Biochemist: The target is a DUF6908 domain-containing protein from Paenibacillus.

Target sequence: MDGKTRYDRINELLGGNLRNMFVEGGHTKLVSKPYMDLSIEVIGPNVISLTHYYELNGDLVPDPDMEVIIHLEEETAEALSYQDTYVYRRVDDDGKVDERAKRELNYFLGVWLNNLKEQGFTYENRVL

Starting binder: QESPEQAFYNIAKLLLQIVFASQKEDEEERQEILDEFIEEVEELIEENPEFEEILEEVKELLEELKELSPENSEEVEEQIRELLEEIEESQ

Computed backbone of the complex, before any changes:
Amino acid sequence: MDGKTRYDRINELLGGNLRNMFVEGGHTKLVSKPYMDLSIEVIGPNVISLTHYYELNGDLVPDPDMEVIIHLEEETAEALSYQDTYVYRRVDDDGKVDERAKRELNYFLGVWLNNLKEQGFTYENRVL
Amino acid sequence: QESPEQAFYNIAKLLLQIVFASQKEDEEERQEILDEFIEEVEELIEENPEFEEILEEVKELLEELKELSPENSEEVEEQIRELLEEIEESQ
Repeated sequence: MDGKTRYDRINELLGGNLRNMFVEGGHTKLVSKPYMDLSIEVIGPNVISLTHYYELNGDLVPDPDMEVIIHLEEETAEALSYQDTYVYRRVDDDGKVDERAKRELNYFLGVWLNNLKEQGFTYENRVL
Repeated sequence: QESPEQAFYNIAKLLLQIVFASQKEDEEERQEILDEFIEEVEELIEENPEFEEILEEVKELLEELKELSPENSEEVEEQIRELLEEIEESQ
């Protein structure tokens, strides 16, 4: 899955509102039972998080959380980081791009976006 | 039985976690996490018997990773990635 397809899939999850999220700021929560809820949140300039949460002893646990940079002009999306309870990896390590992590995280982001589509996550299922 | 996409997601996620955990500097934490992932591979085999042969190879590579230092694990990590590609091609 290339960067343009990743962008298109994220935008589809947001009902075409990805650009507007960066203007207005915000958070979107999608629900598709029985799967974990999906949160999509603006966390910085052109950066969003995609997060699945489950509850453990009253705490929300991310599984996983991915930070993604959105290139609005090119209409592409690239992974910046991956985190869960076991592991954490970033593409940028002290200003140096880890090309292996970049490849691995973008590959997994594509796998996850495909699975979200199969699980039935859509903008119509957002929490109002 | 899970959908093919869900099964592939679960396997892909675990293999990513294995590769990243193999790089942990704290040896006790690294060993504990890799042991947890061996158990998760066993669960994936039960849930996805069609991938048992490939996932047993993953489990053997995990045991090998436990015996290697982080700096010497790159070749085994690449073998794990090749197995993921094999699973993807079988879908």

Structural biologist: Every structure and effect on binding here is computed, not measured.

Biochemist: What does the swap Q6R in the binder's first helix do?

Structural biologist: Predicted affinity decreases sharply. Glutamine hydrogen-bonds to the target's N115 and Q119, whereas arginine only grazes them, probably being too long to align its polar groups. The starting design remains our baseline until something beats it.

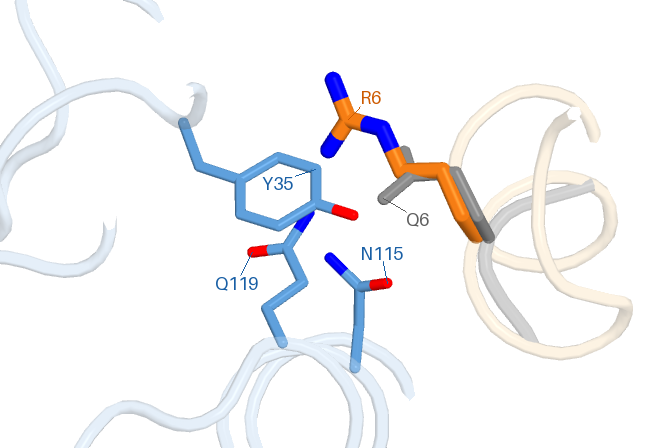
Q6R beside target Y35, N115 and Q119, with the old side chain gray, the new one orange and target residues blue. The close-ups each come from a single predicted structure, whose polar contacts are dashed; only those that persist from model to model count as bonds in the text.

Biochemist: And Q6R together with K24P and E78K?

Structural biologist: That comes out far behind in the prediction. R6 keeps a backbone hydrogen bond to target N115 but loses Q119. Proline in the binder's loop removes K24's bond to the backbone of target Y86, and K78 finds no lasting partner. Q6R is costly alone, so the others' share is unclear.

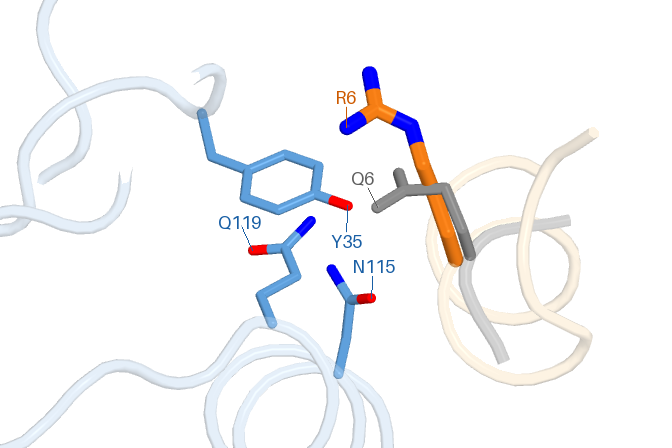
Q6R with target Y35, N115 and Q119.

Biochemist: How about F20M, I33V and R81K?

Structural biologist: This is expected to be a much weaker binder. Methionine keeps most of the phenylalanine ring's contacts but misses target L105, while valine still meets target Y86. In helix 4, lysine loses arginine's salt bridge to target E104 despite having the same charge. Either loss could matter.

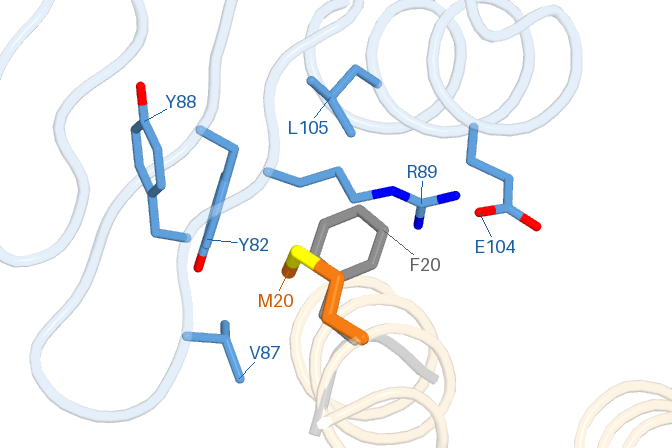
F20M with target Y82, V87, R89 and L105.

Biochemist: What happens with K13F, E74W and E88M?

Structural biologist: They are predicted to destabilize the complex severely. The old side chains form salt bridges to target D63 and R100 and a hydrogen bond to Y107, which hydrophobic replacements are ill suited to supply. The new binder cannot be placed reliably, so that explanation is an inference.

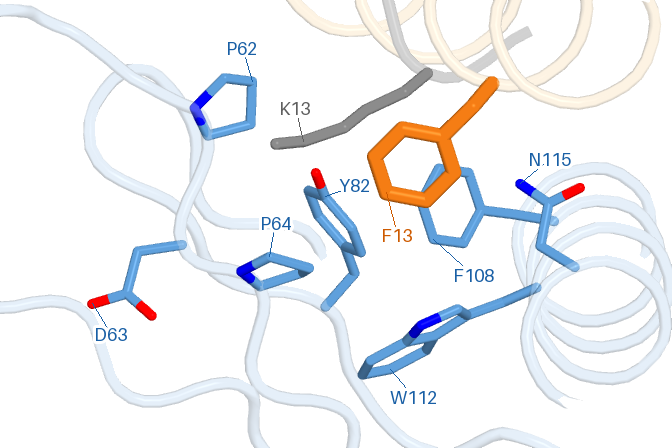
K13F with target D63, P64, Y82 and F108.

Biochemist: What about E78D, in helix 4?

Structural biologist: Predicted affinity increases, making this the new baseline. Glutamate only brushes target R103, while aspartate forms a salt bridge with target R100. The shorter side chain apparently positions the same negative charge more usefully.

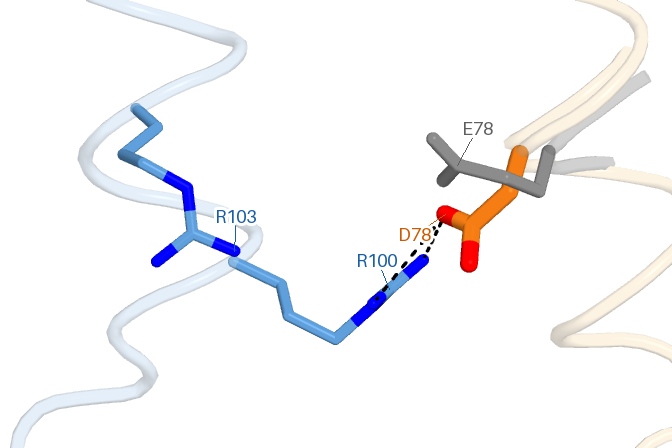
E78D with target R100 and R103.

Biochemist: How do E5S, Q6F and Y9K fare?

Structural biologist: The design falls far behind in the prediction. All three helix 1 positions lose steady contact, including Q6's hydrogen bonds and Y9's fit against target F108, V111 and W112. Charged lysine probably suits that hydrophobic patch poorly. The binder also shifts, breaking its salt bridges to target R100.

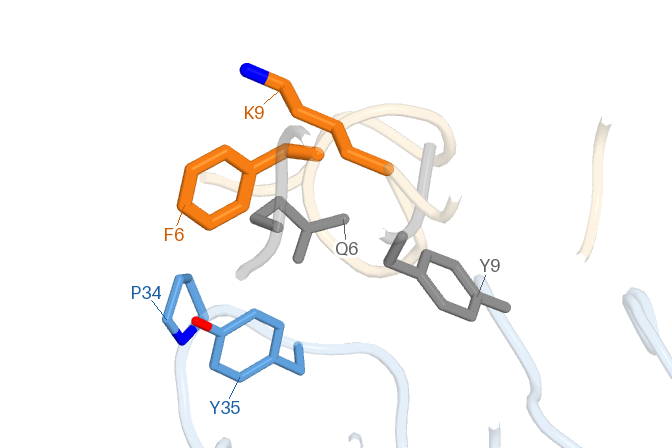
Y9K and Q6F near target P34 and Y35, with the old binder superimposed on the new pose.

Biochemist: And K13R by itself?

Structural biologist: Predicted affinity is essentially unchanged, so the baseline keeps lysine. Arginine preserves the salt bridge to target D63 and the contact with F108, adding a bridge to D84 and a hydrogen bond to Y82. Binder L16 loses touch with target L105, but the contacts don't clearly explain the lack of gain.

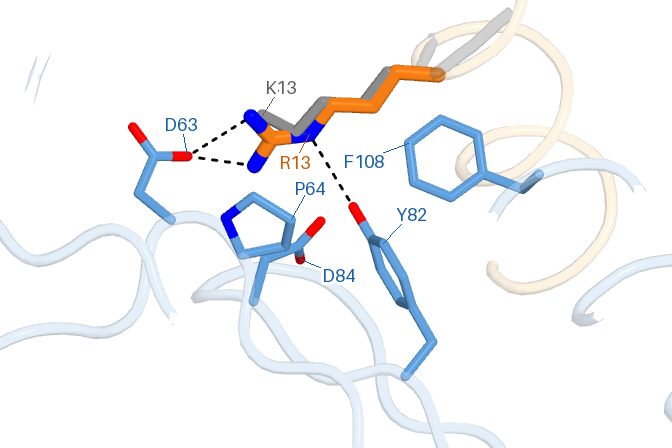
K13R with target D63, Y82, D84 and F108.

Biochemist: What does E77S do?

Structural biologist: It comes out about level in the prediction and isn't kept. In the baseline, this helix 4 glutamate hardly reaches target R100, so serine, which makes no steady contact, probably gives up little.

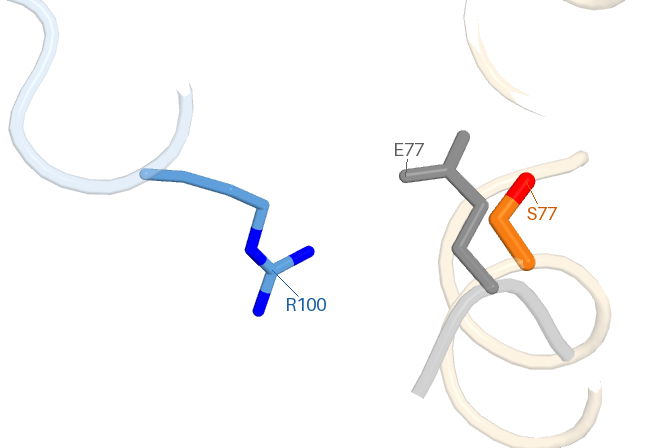
E77S with target R100.

Biochemist: And A12L, in helix 1?

Structural biologist: A much weaker binder is expected. Alanine lightly touches target F108 and V111. Leucine rests against Y107 and V111, while the binder's Y9 loses its own contact with V111. The extra bulk may crowd a spot where the helices need to lie close.

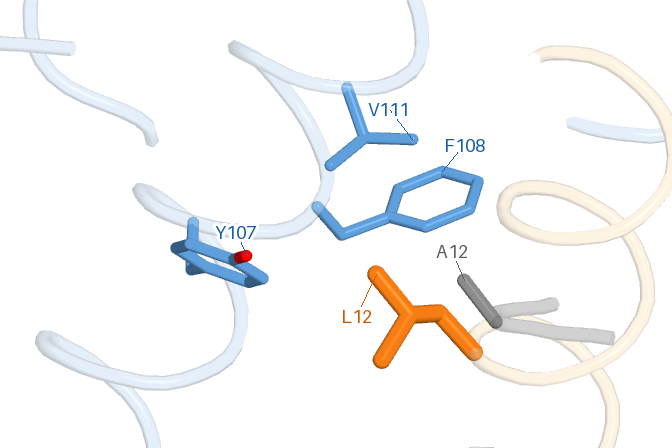
A12L with target Y107, F108 and V111.

Biochemist: What comes of K13P, D78E and R81K?

Structural biologist: Predicted affinity decreases steeply, and no dependable bound arrangement emerges. The original residues form salt bridges with target D63, R100 and E104, respectively. Proline removes a charge and may distort helix 1, while D78E undoes the earlier gain, but the effects can't be separated.

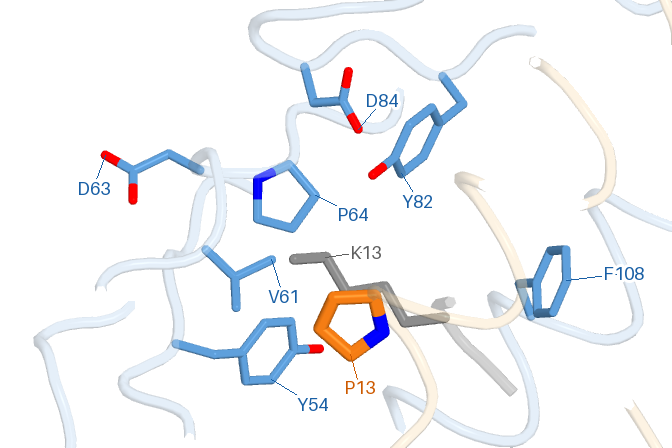
K13P with target D63, Y82, D84 and F108.

Biochemist: How about Q6H, E36L and E77W?

Structural biologist: Together they are predicted to destabilize the complex greatly. Histidine keeps the hydrogen bonds to target N115 and Q119, and tryptophan leans against target R100. In helix 2, however, leucine loses E36's hydrogen bond to target Y86, and binder I33 also parts from that tyrosine. A looser hold on this target loop may contribute.

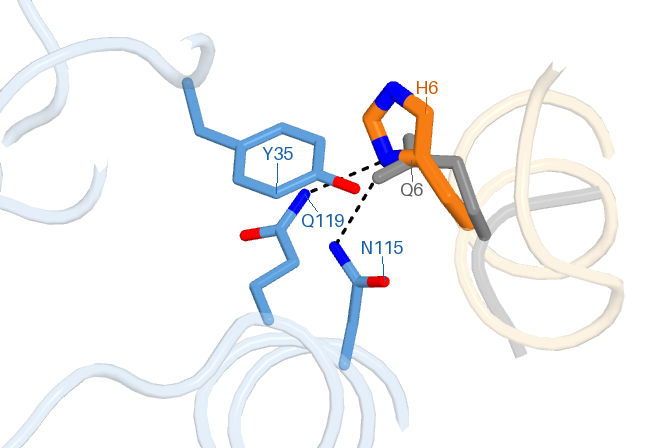
Q6H with target Y35, N115 and Q119.

Biochemist: What about L84M?

Structural biologist: Expected binding stays about the same, and leucine remains. Both side chains reach from helix 4 to target Y107, suggesting that either medium-sized hydrophobic residue can cover the ring.

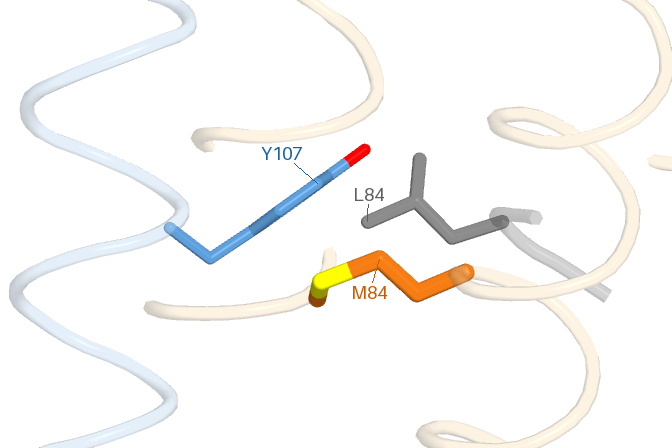
L84M with target Y107.

Biochemist: And F8L?

Structural biologist: The prediction puts it roughly even with the baseline, which keeps F8. Phenylalanine lies against target Y107 and V111, whereas leucine only skims V111. New contacts elsewhere, including binder A12 with V111, may compensate.

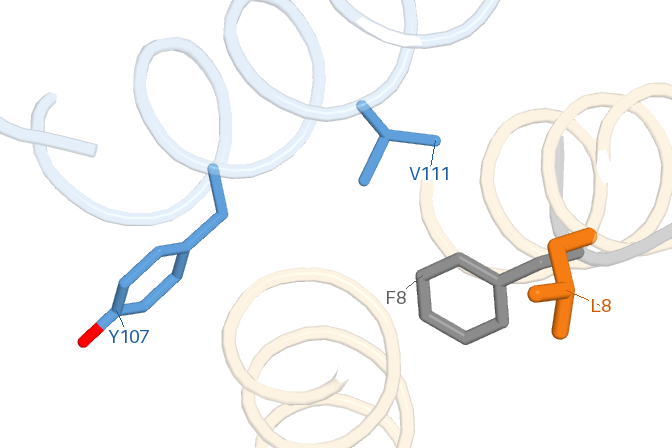
F8L with target Y107 and V111.

Biochemist: What happens with K13T?

Structural biologist: Predicted affinity decreases by a large margin. Threonine is short and uncharged, so the salt bridge to target D63 disappears and contact with F108 becomes faint. This lone swap suggests that position 13 needs reach, positive charge or both.

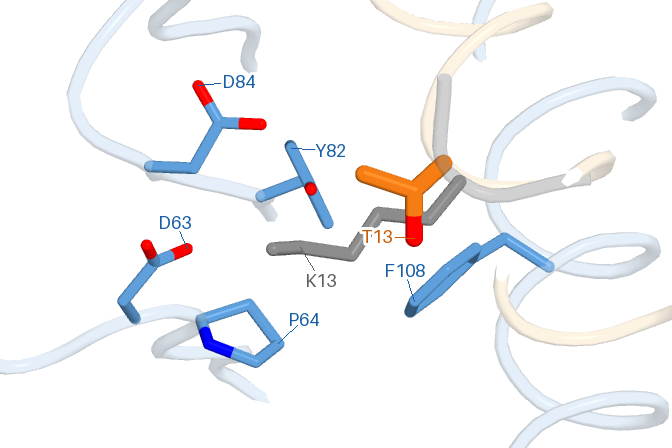
K13T with target D63, Y82, D84 and F108.

Biochemist: And K13Y?

Structural biologist: It is expected to be a far weaker binder. Its placement is too uncertain for reading contacts, but tyrosine cannot form lysine's salt bridge with target D63. Size alone seems no substitute for charge.

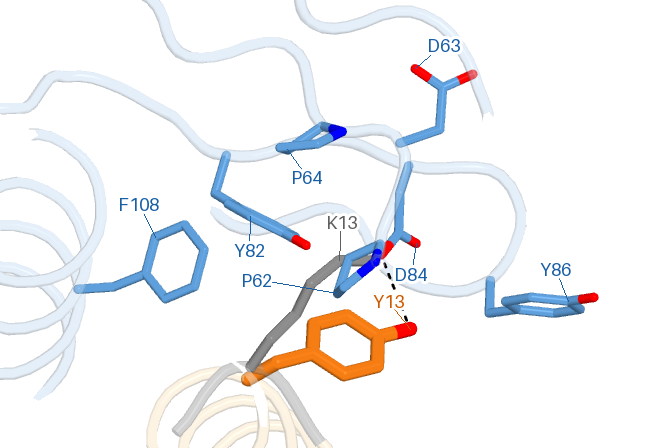
K13Y with target D63, Y82, D84 and F108.

Biochemist: How do Q17H, F20I and R81E fare?

Structural biologist: They come out far behind in the prediction. Histidine retains the hydrogen bond to target D84, but isoleucine loses the ring's contacts with target Y82 and L105. E81 pairs with target R103, yet puts a negative charge beside its former partner E104. Poorer packing and repulsion are both plausible causes.

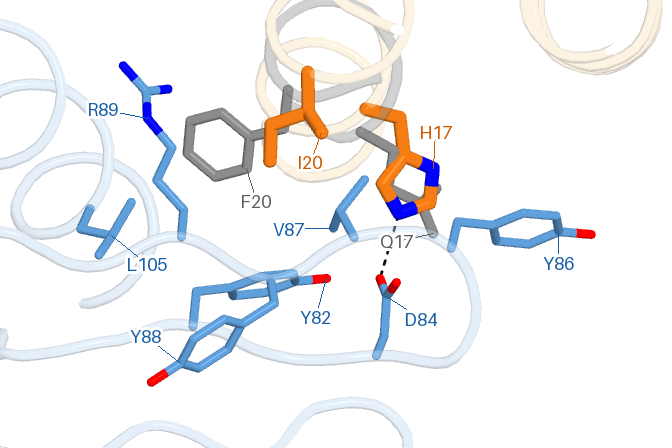
F20I and Q17H with target Y82, D84, V87, R89 and L105.

Biochemist: What about K13R, E85Q and E88D?

Structural biologist: This combination is predicted to stabilize the complex and becomes the baseline. R13 again bridges target D63 and D84 and hydrogen-bonds to Y82. D88 keeps glutamate's hydrogen bond to target Y107, and position 85 has no steady target contact before or after. Since K13R alone makes little difference, the helix 4 swaps seem to contribute, though the contacts don't show how.

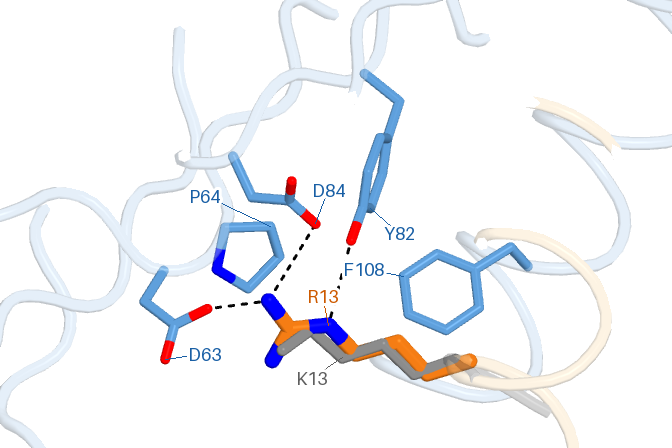
K13R with target D63, P64, Y82, D84 and F108.

Biochemist: Which design is best overall?

Structural biologist: That one, which comes out ahead of the start in the prediction and carries K13R, E78D, E85Q and E88D.

Final binder: QESPEQAFYNIARLLLQIVFASQKEDEEERQEILDEFIEEVEELIEENPEFEEILEEVKELLEELKELSPENSEEVEDQIRELLQEIDESQ

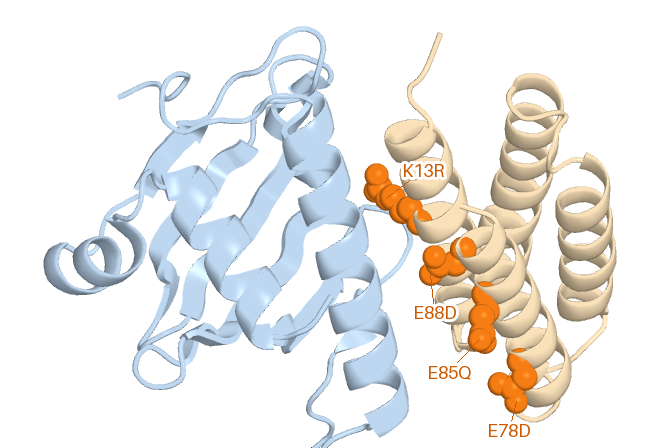
The whole final complex, with the target pale blue, the binder pale orange and side chains that differ from the start as orange spheres.

Biochemist: So what does this target want from a binder?

Structural biologist: Along helix 1, the predictions favor a hydrogen-bonding glutamine at 6 for target N115 and Q119, a small residue at 12, and lysine or arginine at 13 for target D63. Single swaps support those choices. They also appear to favor aromatic rings at 9, against target F108, V111 and W112, and at 20, against target Y82, V87 and L105, although that evidence comes from combined swaps.

On helix 4, they favor aspartate at 78 for target R100. The best design also keeps R81 opposite target E104, an acid at 88 for target Y107, and I33, E36 and F37 around target Y86. Binder positions 8, 77 and 84 tolerate leucine, serine and methionine, respectively. The predictions argue against arginine at 6, leucine's bulk at 12 and uncharged residues at 13, and more tentatively against replacing Y9, F20, E36 or R81.